Designing a nanobody against a MerR-like protein

The surface this nanobody covers combines acidic helices with a loop that offers exposed backbone and an aromatic ring. It belongs to a MerR-like DNA binding protein from Streptomyces.

Target sequence: MTAGPSAEQRTDDPIPALIAAAFDSTRRYPEHERFVEIDKLLREEIERLQIIARRMADRTPHRSYDWYRLVNAVDRADDACGFQLGTTLQAALQVSELARRVAELRQVTAP

Starting nanobody: QVQLVESGGGLVQPGGSLRLSCVDSRSITDYYGRNWYRQAPGKERELVAALTKSGTTRYADSVKGRFTISRDNAKNTVYLQMRDLKPEDTAVYYCNLVLRSRGGDNPWGQGTQVTVSS

The predicted pose of the binder on its target:
């Protein structure tokens, strides 16, 4: 772990930068190995957040508005993960979709 | 041992049909999707059809309306029904299982050759 300067004690959260890198990939295509890395990290974060979202849904009144928000975010993330990473444009669209699912999961699991 | 076994390839005339099968011998249920790819000589492996666990499908533009992906969960099998085959469909066809596990490589089959020729 590396320490940063002034406000770094708030978080060493890498996820916003990962999301930004995924969205930037549609403008400036990185190397294929970079797409593989972004894809892997986004899928890992989706799985982590899905565990949290499922636990929150278990504590949420069944079929309430909030329960559906959690369950639907988990399901949309499952569908986004069902495709193998492609190349160039397909890879950029794929990682952008995974990034949107991460952003959604972070929103619905926020305290 | 994870094994995906493709079958159903062969030699067919233009306009013909083939049905490819891919059996998962270990009956893996913890997956995100099952896909078909193809690779022609001198080309990159490309997505042909994908089927997510929820039933969402996607097709390459070059095969829409001609190919259909489907599954039989009781047989742990995914199918690719190919109709109106063209010489440009000639390739080795591979199936793929997209796992939920972060630590594993997604398994691929060994491939089945499809040759469309008069």
């Amino acid at each position: 772990m590396t320490a940063g300067p002034s406000a770094e004690q708030r978080t060493d959260d890498p996820i916003p930068a990962l999301i930004a890198a995924a969205f930037d990939s549609t403008r400036r295509y990185p190397e294929h190995e970079r797409f593989v890395e972004i894809d892997k990290l986004l899928r890992e974060e989706i799985e982590r957040l899905q565990i949290i979202a499922r636990r929150m849904a278990d504590r949420t009144p069944h079929r309430s508005y909030d329960w559906y928000r959690l369950v639907n975010a988990v399901d949309r993330a499952d569908d986004a993960c069902g495709f193998q990473l492609g190349t160039t444009l397909q890879a950029a669209l794929q990682v952008s979709e995974l990034a949107r699912r991460v952003a959604e999961l972070r929103q619905v699991t926020a305290p | 041992q994870v094994q995906l076994v493709e079958s159903g390839g062969g030699l067919v005339q233009p306009g013909g049909s083939l049905r490819l099968s891919c059996v998962d011998s270990r009956s893996i249920t913890d997956y995100y999707g099952r896909n078909w790819y193809r690779q022609a000589p001198g080309k990159e492996r490309e997505l042909v059809a994908a089927l997510t666990k929820s039933g969402t499908t996607r097709y390459a533009d070059s095969v829409k309306g001609r190919f259909t992906i489907s599954r039989d969960n009781a047989k742990n099998t995914v199918y690719l029904q190919m109709r109106d085959l063209k010489p440009e469909d000639t390739a080795v066809y591979y199936c793929n299982l997209v796992l939920r596990s972060r630590g594993g490589d997604n398994p691929w089959g060994q491939g089945t050759q499809v040759t469309v020729s008069s």

The helices present target Glu44, Glu47, Asp78 and Asp79, and the loop carries Gly82, Phe83 and Gln84. The starting binder meets Asp79 and Phe83 with its CDR2 loop, while CDR3 reaches Glu47, Asp78 and Gln84. Numbering is sequential along each chain and follows no antibody scheme. Every structure and binding outcome here is computed, not measured.

Each variant is made from the best design so far and compared with it. Substitutions are always in the binder.

1. Is Asn35→Ile likely to hurt the interaction with the target? Result: Yes, it is predicted to hurt badly. Asn35, in CDR1, only grazes target Gly82, Phe83 and Gln84, yet with isoleucine no reliable complex emerges. A small amide may suit this spot beside the loop's backbone better than a branched side chain that cannot hydrogen-bond.

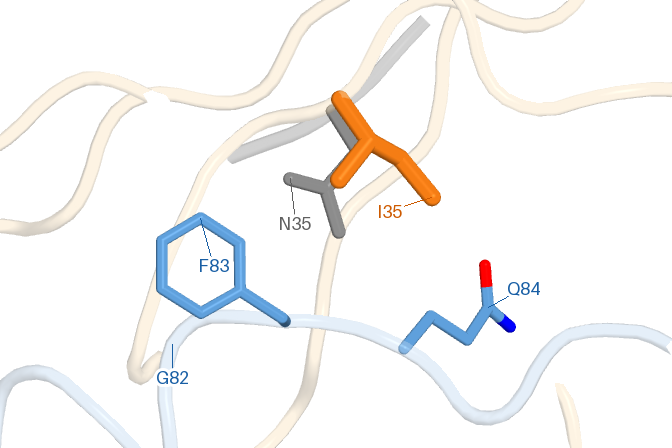
Asn35→Ile beside target Gly82, Phe83 and Gln84, with the old side chain gray, the new one orange and target residues blue. The close-ups each come from a single predicted structure, whose polar contacts are dashed; the text goes by what most predictions agree on, which may be fewer bonds.

2. What is the net effect of Gly33→His on binding? Result: Essentially none is predicted, so the starting design stays. This CDR1 glycine only brushes target Gly82. Histidine hydrogen-bonds to Asp79, including its backbone, and packs against Asp79, Gly82 and Phe83. But the binder shifts, and its Thr52 loses hold of Asp79 and Phe83, so the new contacts seem mostly to replace old ones.

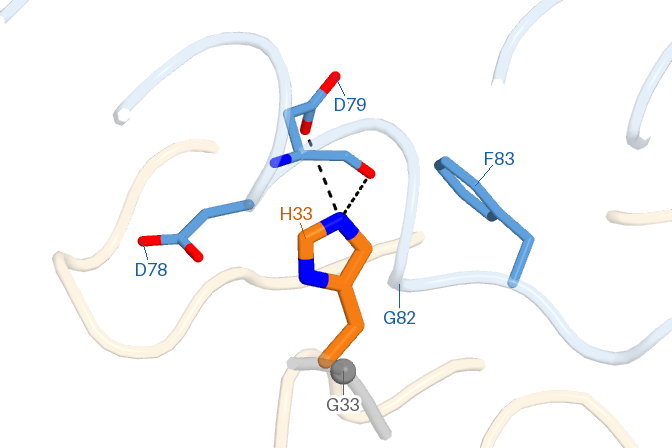
Gly33→His with target Asp78, Asp79, Gly82 and Phe83.

3. What are Tyr32→Leu and Arg100→Tyr together likely to do to binding? Result: They are predicted to enhance it, and both are carried forward. In CDR1, Tyr32 hydrogen-bonds to target Glu47 and packs against Asp78 and Cys81, while leucine keeps the Asp78 contact. In CDR3, Arg100 forms a salt bridge with Asp78 but lies near the target's like-charged Arg54, whereas tyrosine just skims Arg43. Binder Lys53 now pairs with Asp78 and binder Glu44 meets Thr87, though binder Thr56 and Asn106 lose hydrogen bonds. Relieving repulsion while keeping Asp78 paired may explain the gain, but neither substitution can be credited alone.

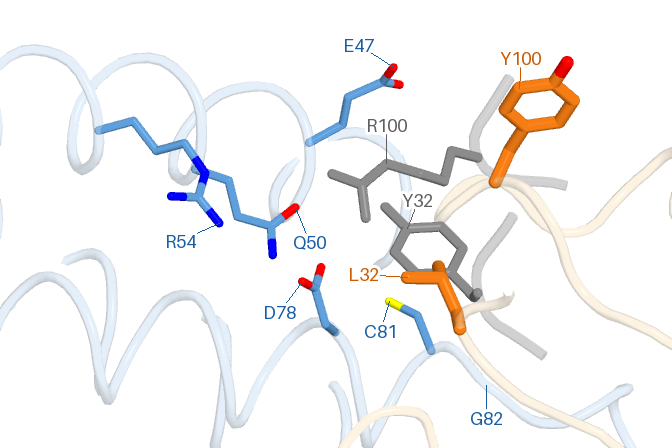
Tyr32→Leu and Arg100→Tyr with target Glu47, Arg54, Asp78 and Cys81.

4. How should the variant with Thr52→Leu and Ser54→Arg rank against the best design so far? Result: About level in predicted binding, so it is not kept. Both positions are in CDR2. Leucine gives up threonine's hydrogen bond to target Asp79 but extends its packing from Asp79 and Phe83 to Gly82. Arginine trades serine's side-chain and backbone hydrogen bonds to Asp79 for a salt bridge with Asp75. The gains and losses appear to cancel.

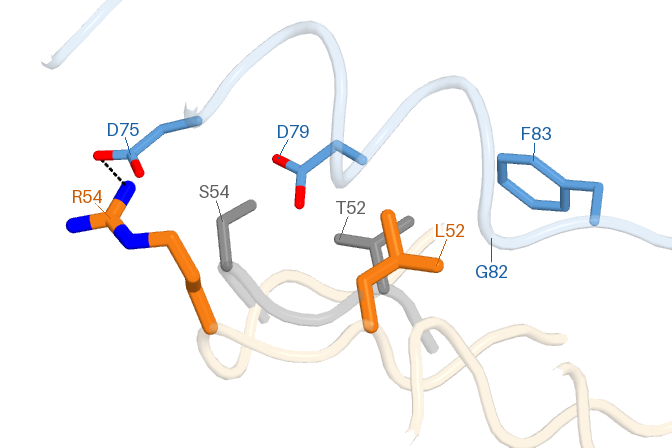
Thr52→Leu and Ser54→Arg with target Asp75, Asp79, Gly82 and Phe83.

5. Do Arg58→Glu and Asn106→Leu undermine what the best design so far does well? Result: Yes, predicted binding falls sharply. Arg58 in CDR2 rests against target Phe83, and Asn106 in CDR3 lightly touches Gln84. The variant has no dependable placement on the target. Adding negative charge against an acidic surface could be responsible, as could removing a polar partner for Gln84.

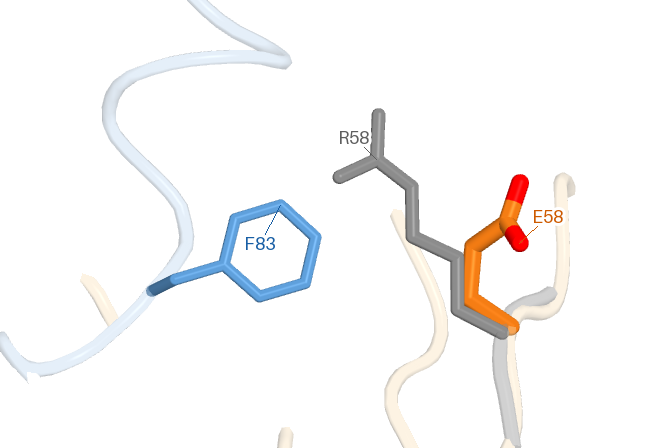
Arg58→Glu near target Phe83, overlaid on the earlier design's pose.

6. Is Val98→Tyr likely to weaken the interaction? Result: Yes, severely, according to the prediction. Val98 in CDR3 packs against target Gly82. Tyrosine touches Gly82 and Gln84 and hydrogen-bonds to Arg43, but the binder moves. Despite some new contacts elsewhere, binder Asn35 and Tyr37 lose their hydrogen bonds to the backbone of Gly82 and Gln84, and Leu32 leaves Asp78. The ring seems too large to let the binder sit properly on the loop.

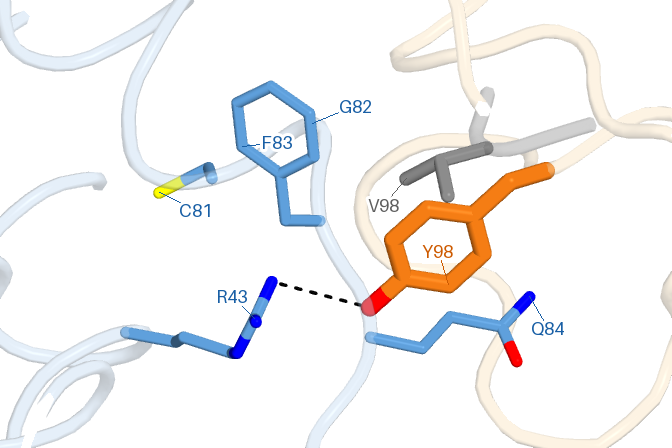
Val98→Tyr with target Arg43, Gly82, Phe83 and Gln84.

7. What is the net effect of combining Thr52→Leu with Val98→Pro? Result: A large net loss in predicted binding. Thr52 contacts target Asp79 and Phe83, and Val98 lies against Gly82, but the variant finds no convincing fit. Since Leu52 is tolerated in variant 4, proline is the likelier cause. It restricts the backbone and removes an amide hydrogen, which could distort the base of CDR3.

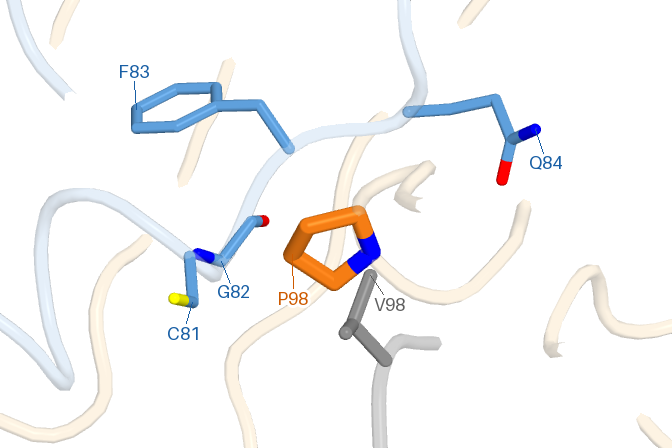
Val98→Pro near target Cys81, Gly82, Phe83 and Gln84, overlaid on the earlier design's pose.

8. What is Thr52→Leu alone likely to do to binding? Result: It is expected to enhance it, and it joins Leu32 and Tyr100 in the best design so far. Leucine spans target Asp79, Gly82 and Phe83, at the cost of threonine's hydrogen bond to Asp79 and binder Arg58's contact with Phe83. A larger nonpolar side chain plausibly fills this space better, while binder Ser54 still satisfies Asp79. This also suggests that Ser54→Arg cancels leucine's benefit in variant 4.

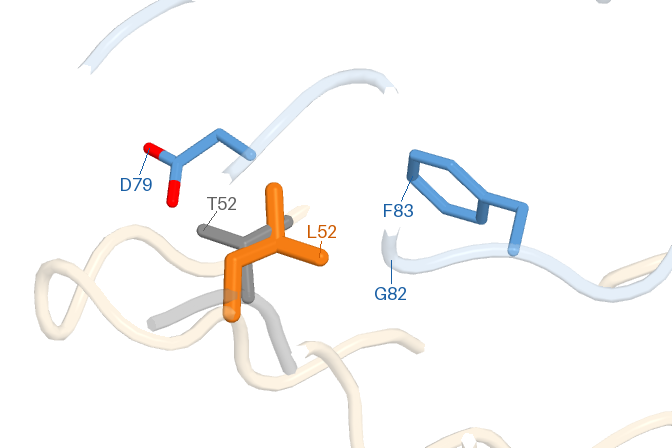
Thr52→Leu with target Asp79, Gly82 and Phe83.

9. Where should the variant with Ser101→Gly and Gly103→Arg rank? Result: Roughly level with the best design so far in predicted binding, and it is not adopted. In CDR3, position 101 grazes target Glu47 either way. Gly103 brushes Arg43, while the arginine finds no steady partner. Between them, binder Arg102 loses its packing and salt bridge with Glu47, a loss that has no evident cost here.

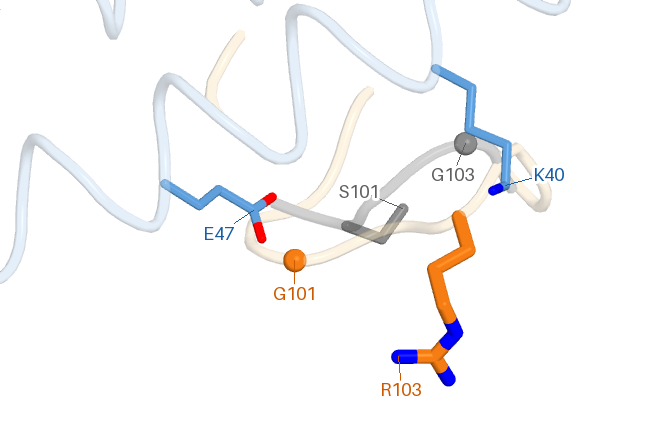
Ser101→Gly and Gly103→Arg with target Lys40 and Glu47.

10. Do Asn35→Gln and Ala50→Leu undermine the existing interface? Result: Yes, the predicted damage is heavy. In the best design so far, Asn35 hydrogen-bonds to the backbone of target Gly82, and Ala50 in CDR2 sits against Phe83. With both enlarged, the binder cannot be placed with confidence. Glutamine may overshoot the backbone bond, or leucine may crowd the aromatic ring.

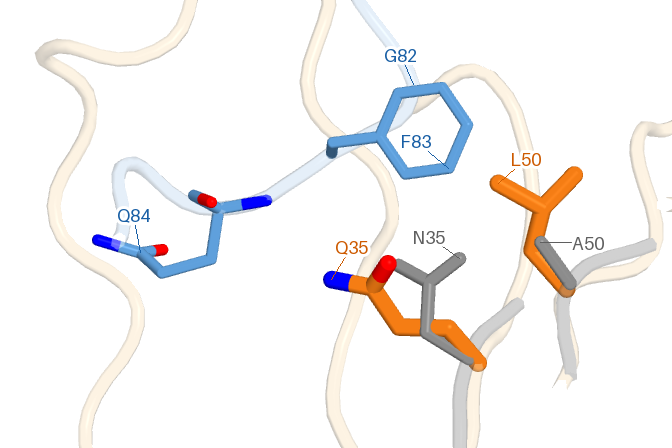
Asn35→Gln and Ala50→Leu near target Gly82, Phe83 and Gln84, overlaid on the earlier design's pose.

11. Are Gly33→Ser and Gly103→Lys likely to hurt the interaction? Result: Yes, they are predicted to hurt it greatly. The glycines make only glancing contact, Gly33 with target Gly82 and Gly103 with Arg43, yet no trustworthy complex forms without them. Position 33 accepts histidine in variant 2, so simple crowding there is a weak explanation. Lost loop flexibility is possible, but the contacts do not settle it.

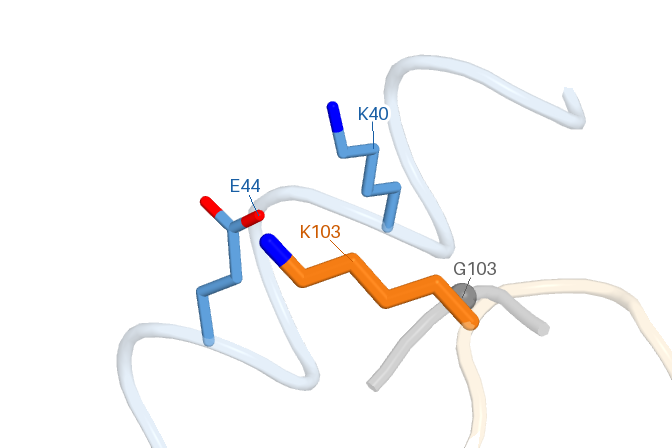
Gly103→Lys near target Lys40 and Glu44, overlaid on the earlier design's pose.

12. What is the net effect of Gly103→Arg by itself? Result: A steep loss in predicted binding. Replacing the glycine beside target Arg43 leaves the binding arrangement unresolved. Charge repulsion alone is an unlikely reason, because the same arginine is tolerated alongside Ser101→Gly in variant 9. This stretch of CDR3 may need a glycine at one position or the other to bend properly.

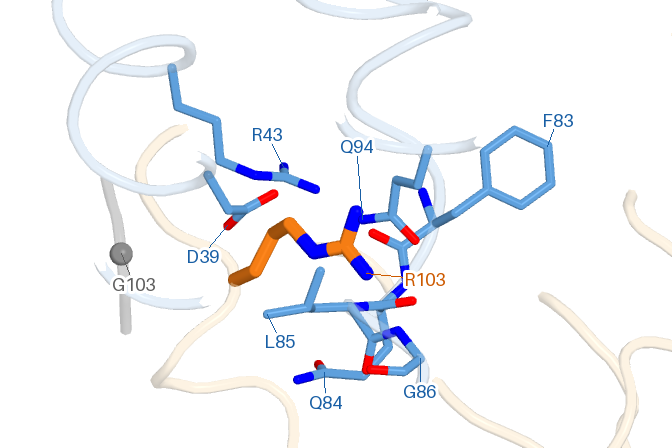
Gly103→Arg near target Asp39, Arg43, Phe83 and Gln84, overlaid on the earlier design's pose.

13. What is Lys53→Ser likely to do to binding? Result: It is expected to diminish it drastically. Lys53 in CDR2 packs against target Asp78 and forms a salt bridge with it. Serine is short and uncharged, and the variant has no well-defined position on the target. With binder Arg100 already replaced, Asp78 probably depends on this lysine for a charged partner.

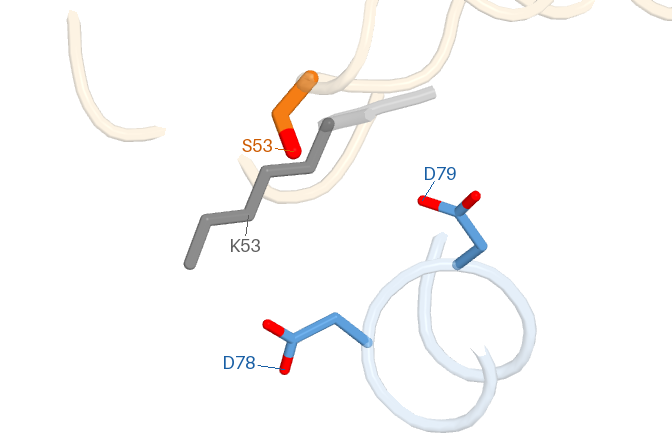
Lys53→Ser near target Asp78 and Asp79, overlaid on the earlier design's pose.

14. How should the variant with Asn35→Met and Leu52→Gln rank? Result: Far below the best design so far in predicted binding. Methionine cannot reproduce Asn35's hydrogen bond to the backbone of target Gly82, and glutamine puts a polar group where Leu52 covers Asp79, Gly82 and Phe83. No credible complex results. Either could be responsible, though the outcome echoes the other replacements of Asn35.

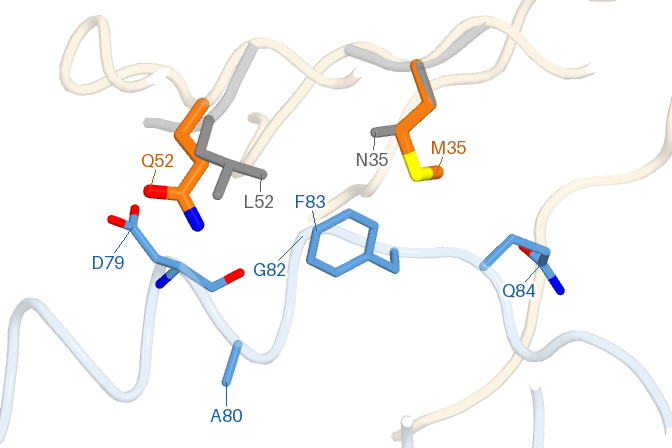
Asn35→Met and Leu52→Gln near target Asp79, Gly82, Phe83 and Gln84, overlaid on the earlier design's pose.

15. Does Lys53→His undermine what the best design so far does well? Result: Yes, predicted binding drops steeply. The lysine's salt bridge to target Asp78 gives way to an uncertain placement of the whole binder. Histidine is shorter and mostly uncharged at neutral pH, so it probably lacks both the reach and the charge for this job.

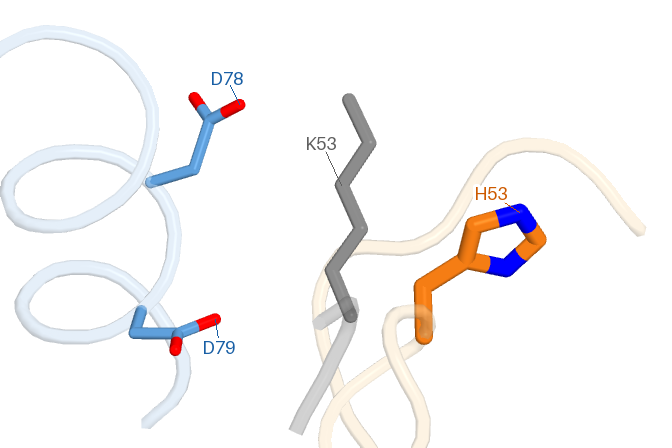
Lys53→His near target Asp78 and Asp79, overlaid on the earlier design's pose.

16. Are Lys53→Arg and Asn96→Gln likely to harm the interaction? Result: Yes, the predicted harm is large. Arginine keeps the packing and salt bridge with target Asp78, and position 96, at the base of CDR3, still only skims Gln84. Binder Arg58 regains Phe83, while Val98 loses it and binder Glu44 loses a hydrogen bond to Thr87. These modest changes do not explain so large a drop, but preserving the salt bridge is evidently not enough.

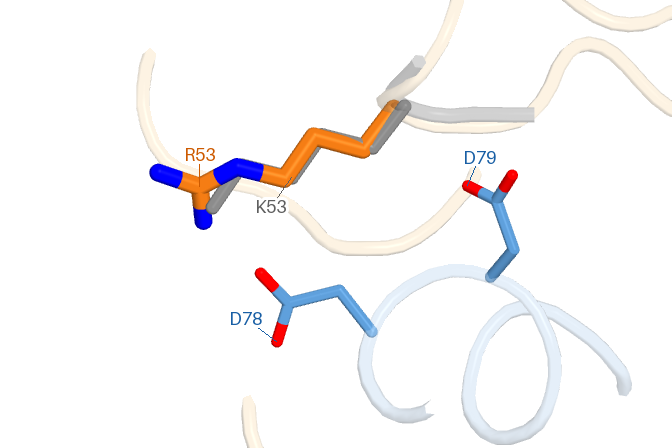
Lys53→Arg with target Asp78 and Asp79.

17. What is the net effect of Leu52→Tyr with Ser54→Phe? Result: A major loss in predicted binding. Leu52 fits against target Asp79, Gly82 and Phe83, and Ser54 hydrogen-bonds to Asp79. With aromatic rings at both positions, no reliable fit appears. They may overcrowd CDR2, and phenylalanine also removes a hydroxyl partner for the aspartate.

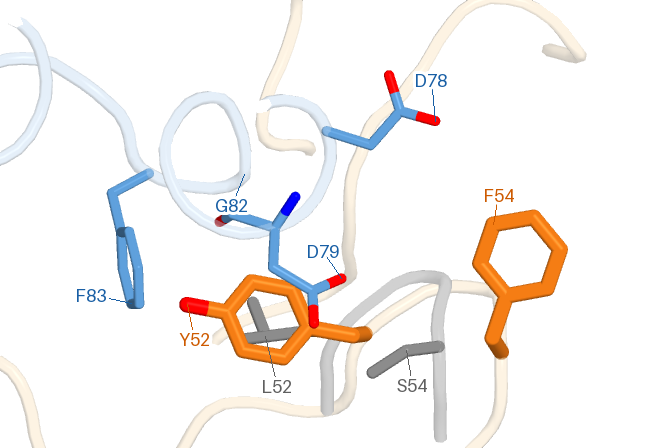
Leu52→Tyr and Ser54→Phe near target Asp78, Asp79, Gly82 and Phe83, overlaid on the earlier design's pose.

The best design overall is variant 8, carrying Tyr32→Leu, Thr52→Leu and Arg100→Tyr. It is predicted to bind far better than the starting nanobody, with moderate confidence in the modelled interface.

Final nanobody: QVQLVESGGGLVQPGGSLRLSCVDSRSITDYLGRNWYRQAPGKERELVAALLKSGTTRYADSVKGRFTISRDNAKNTVYLQMRDLKPEDTAVYYCNLVLYSRGGDNPWGQGTQVTVSS

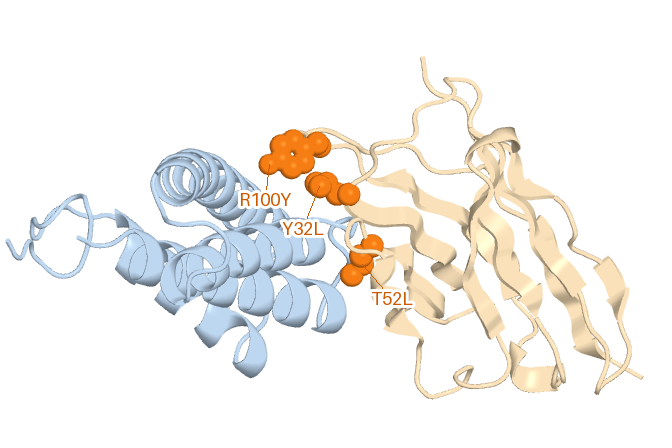
The final complex, with the target pale blue, the binder pale orange and side chains that differ from the start shown as orange spheres.

So what does this target want from a binder? The predictions favor compact nonpolar side chains around target Gly82 and Phe83, supplied by binder Leu47, Ala50, Leu52 and Val98, with Leu32 against Asp78 and Cys81. They also favor well-placed polar partners: binder Lys53 for Asp78, Ser54 for Asp79 and Asn35 for the Gly82 backbone. Around this core, binder Asn106 and Trp108 meet Gln84, binder Glu44 hydrogen-bonds to Thr87 and Thr88, and Arg102 makes a seemingly less essential salt bridge with Glu47.

The predictions argue against replacing binder Asn35 or Lys53, putting tyrosine or proline at 98, or leaving positions 101 and 103 both without glycine. More tentatively, since these changes come in pairs, they discourage crowding CDR2 with aromatic rings and keeping a positive charge at 100 near the target's Arg54. Above all, they favor a close fit on the Gly82 to Gln84 loop over extra contacts that shift the binder.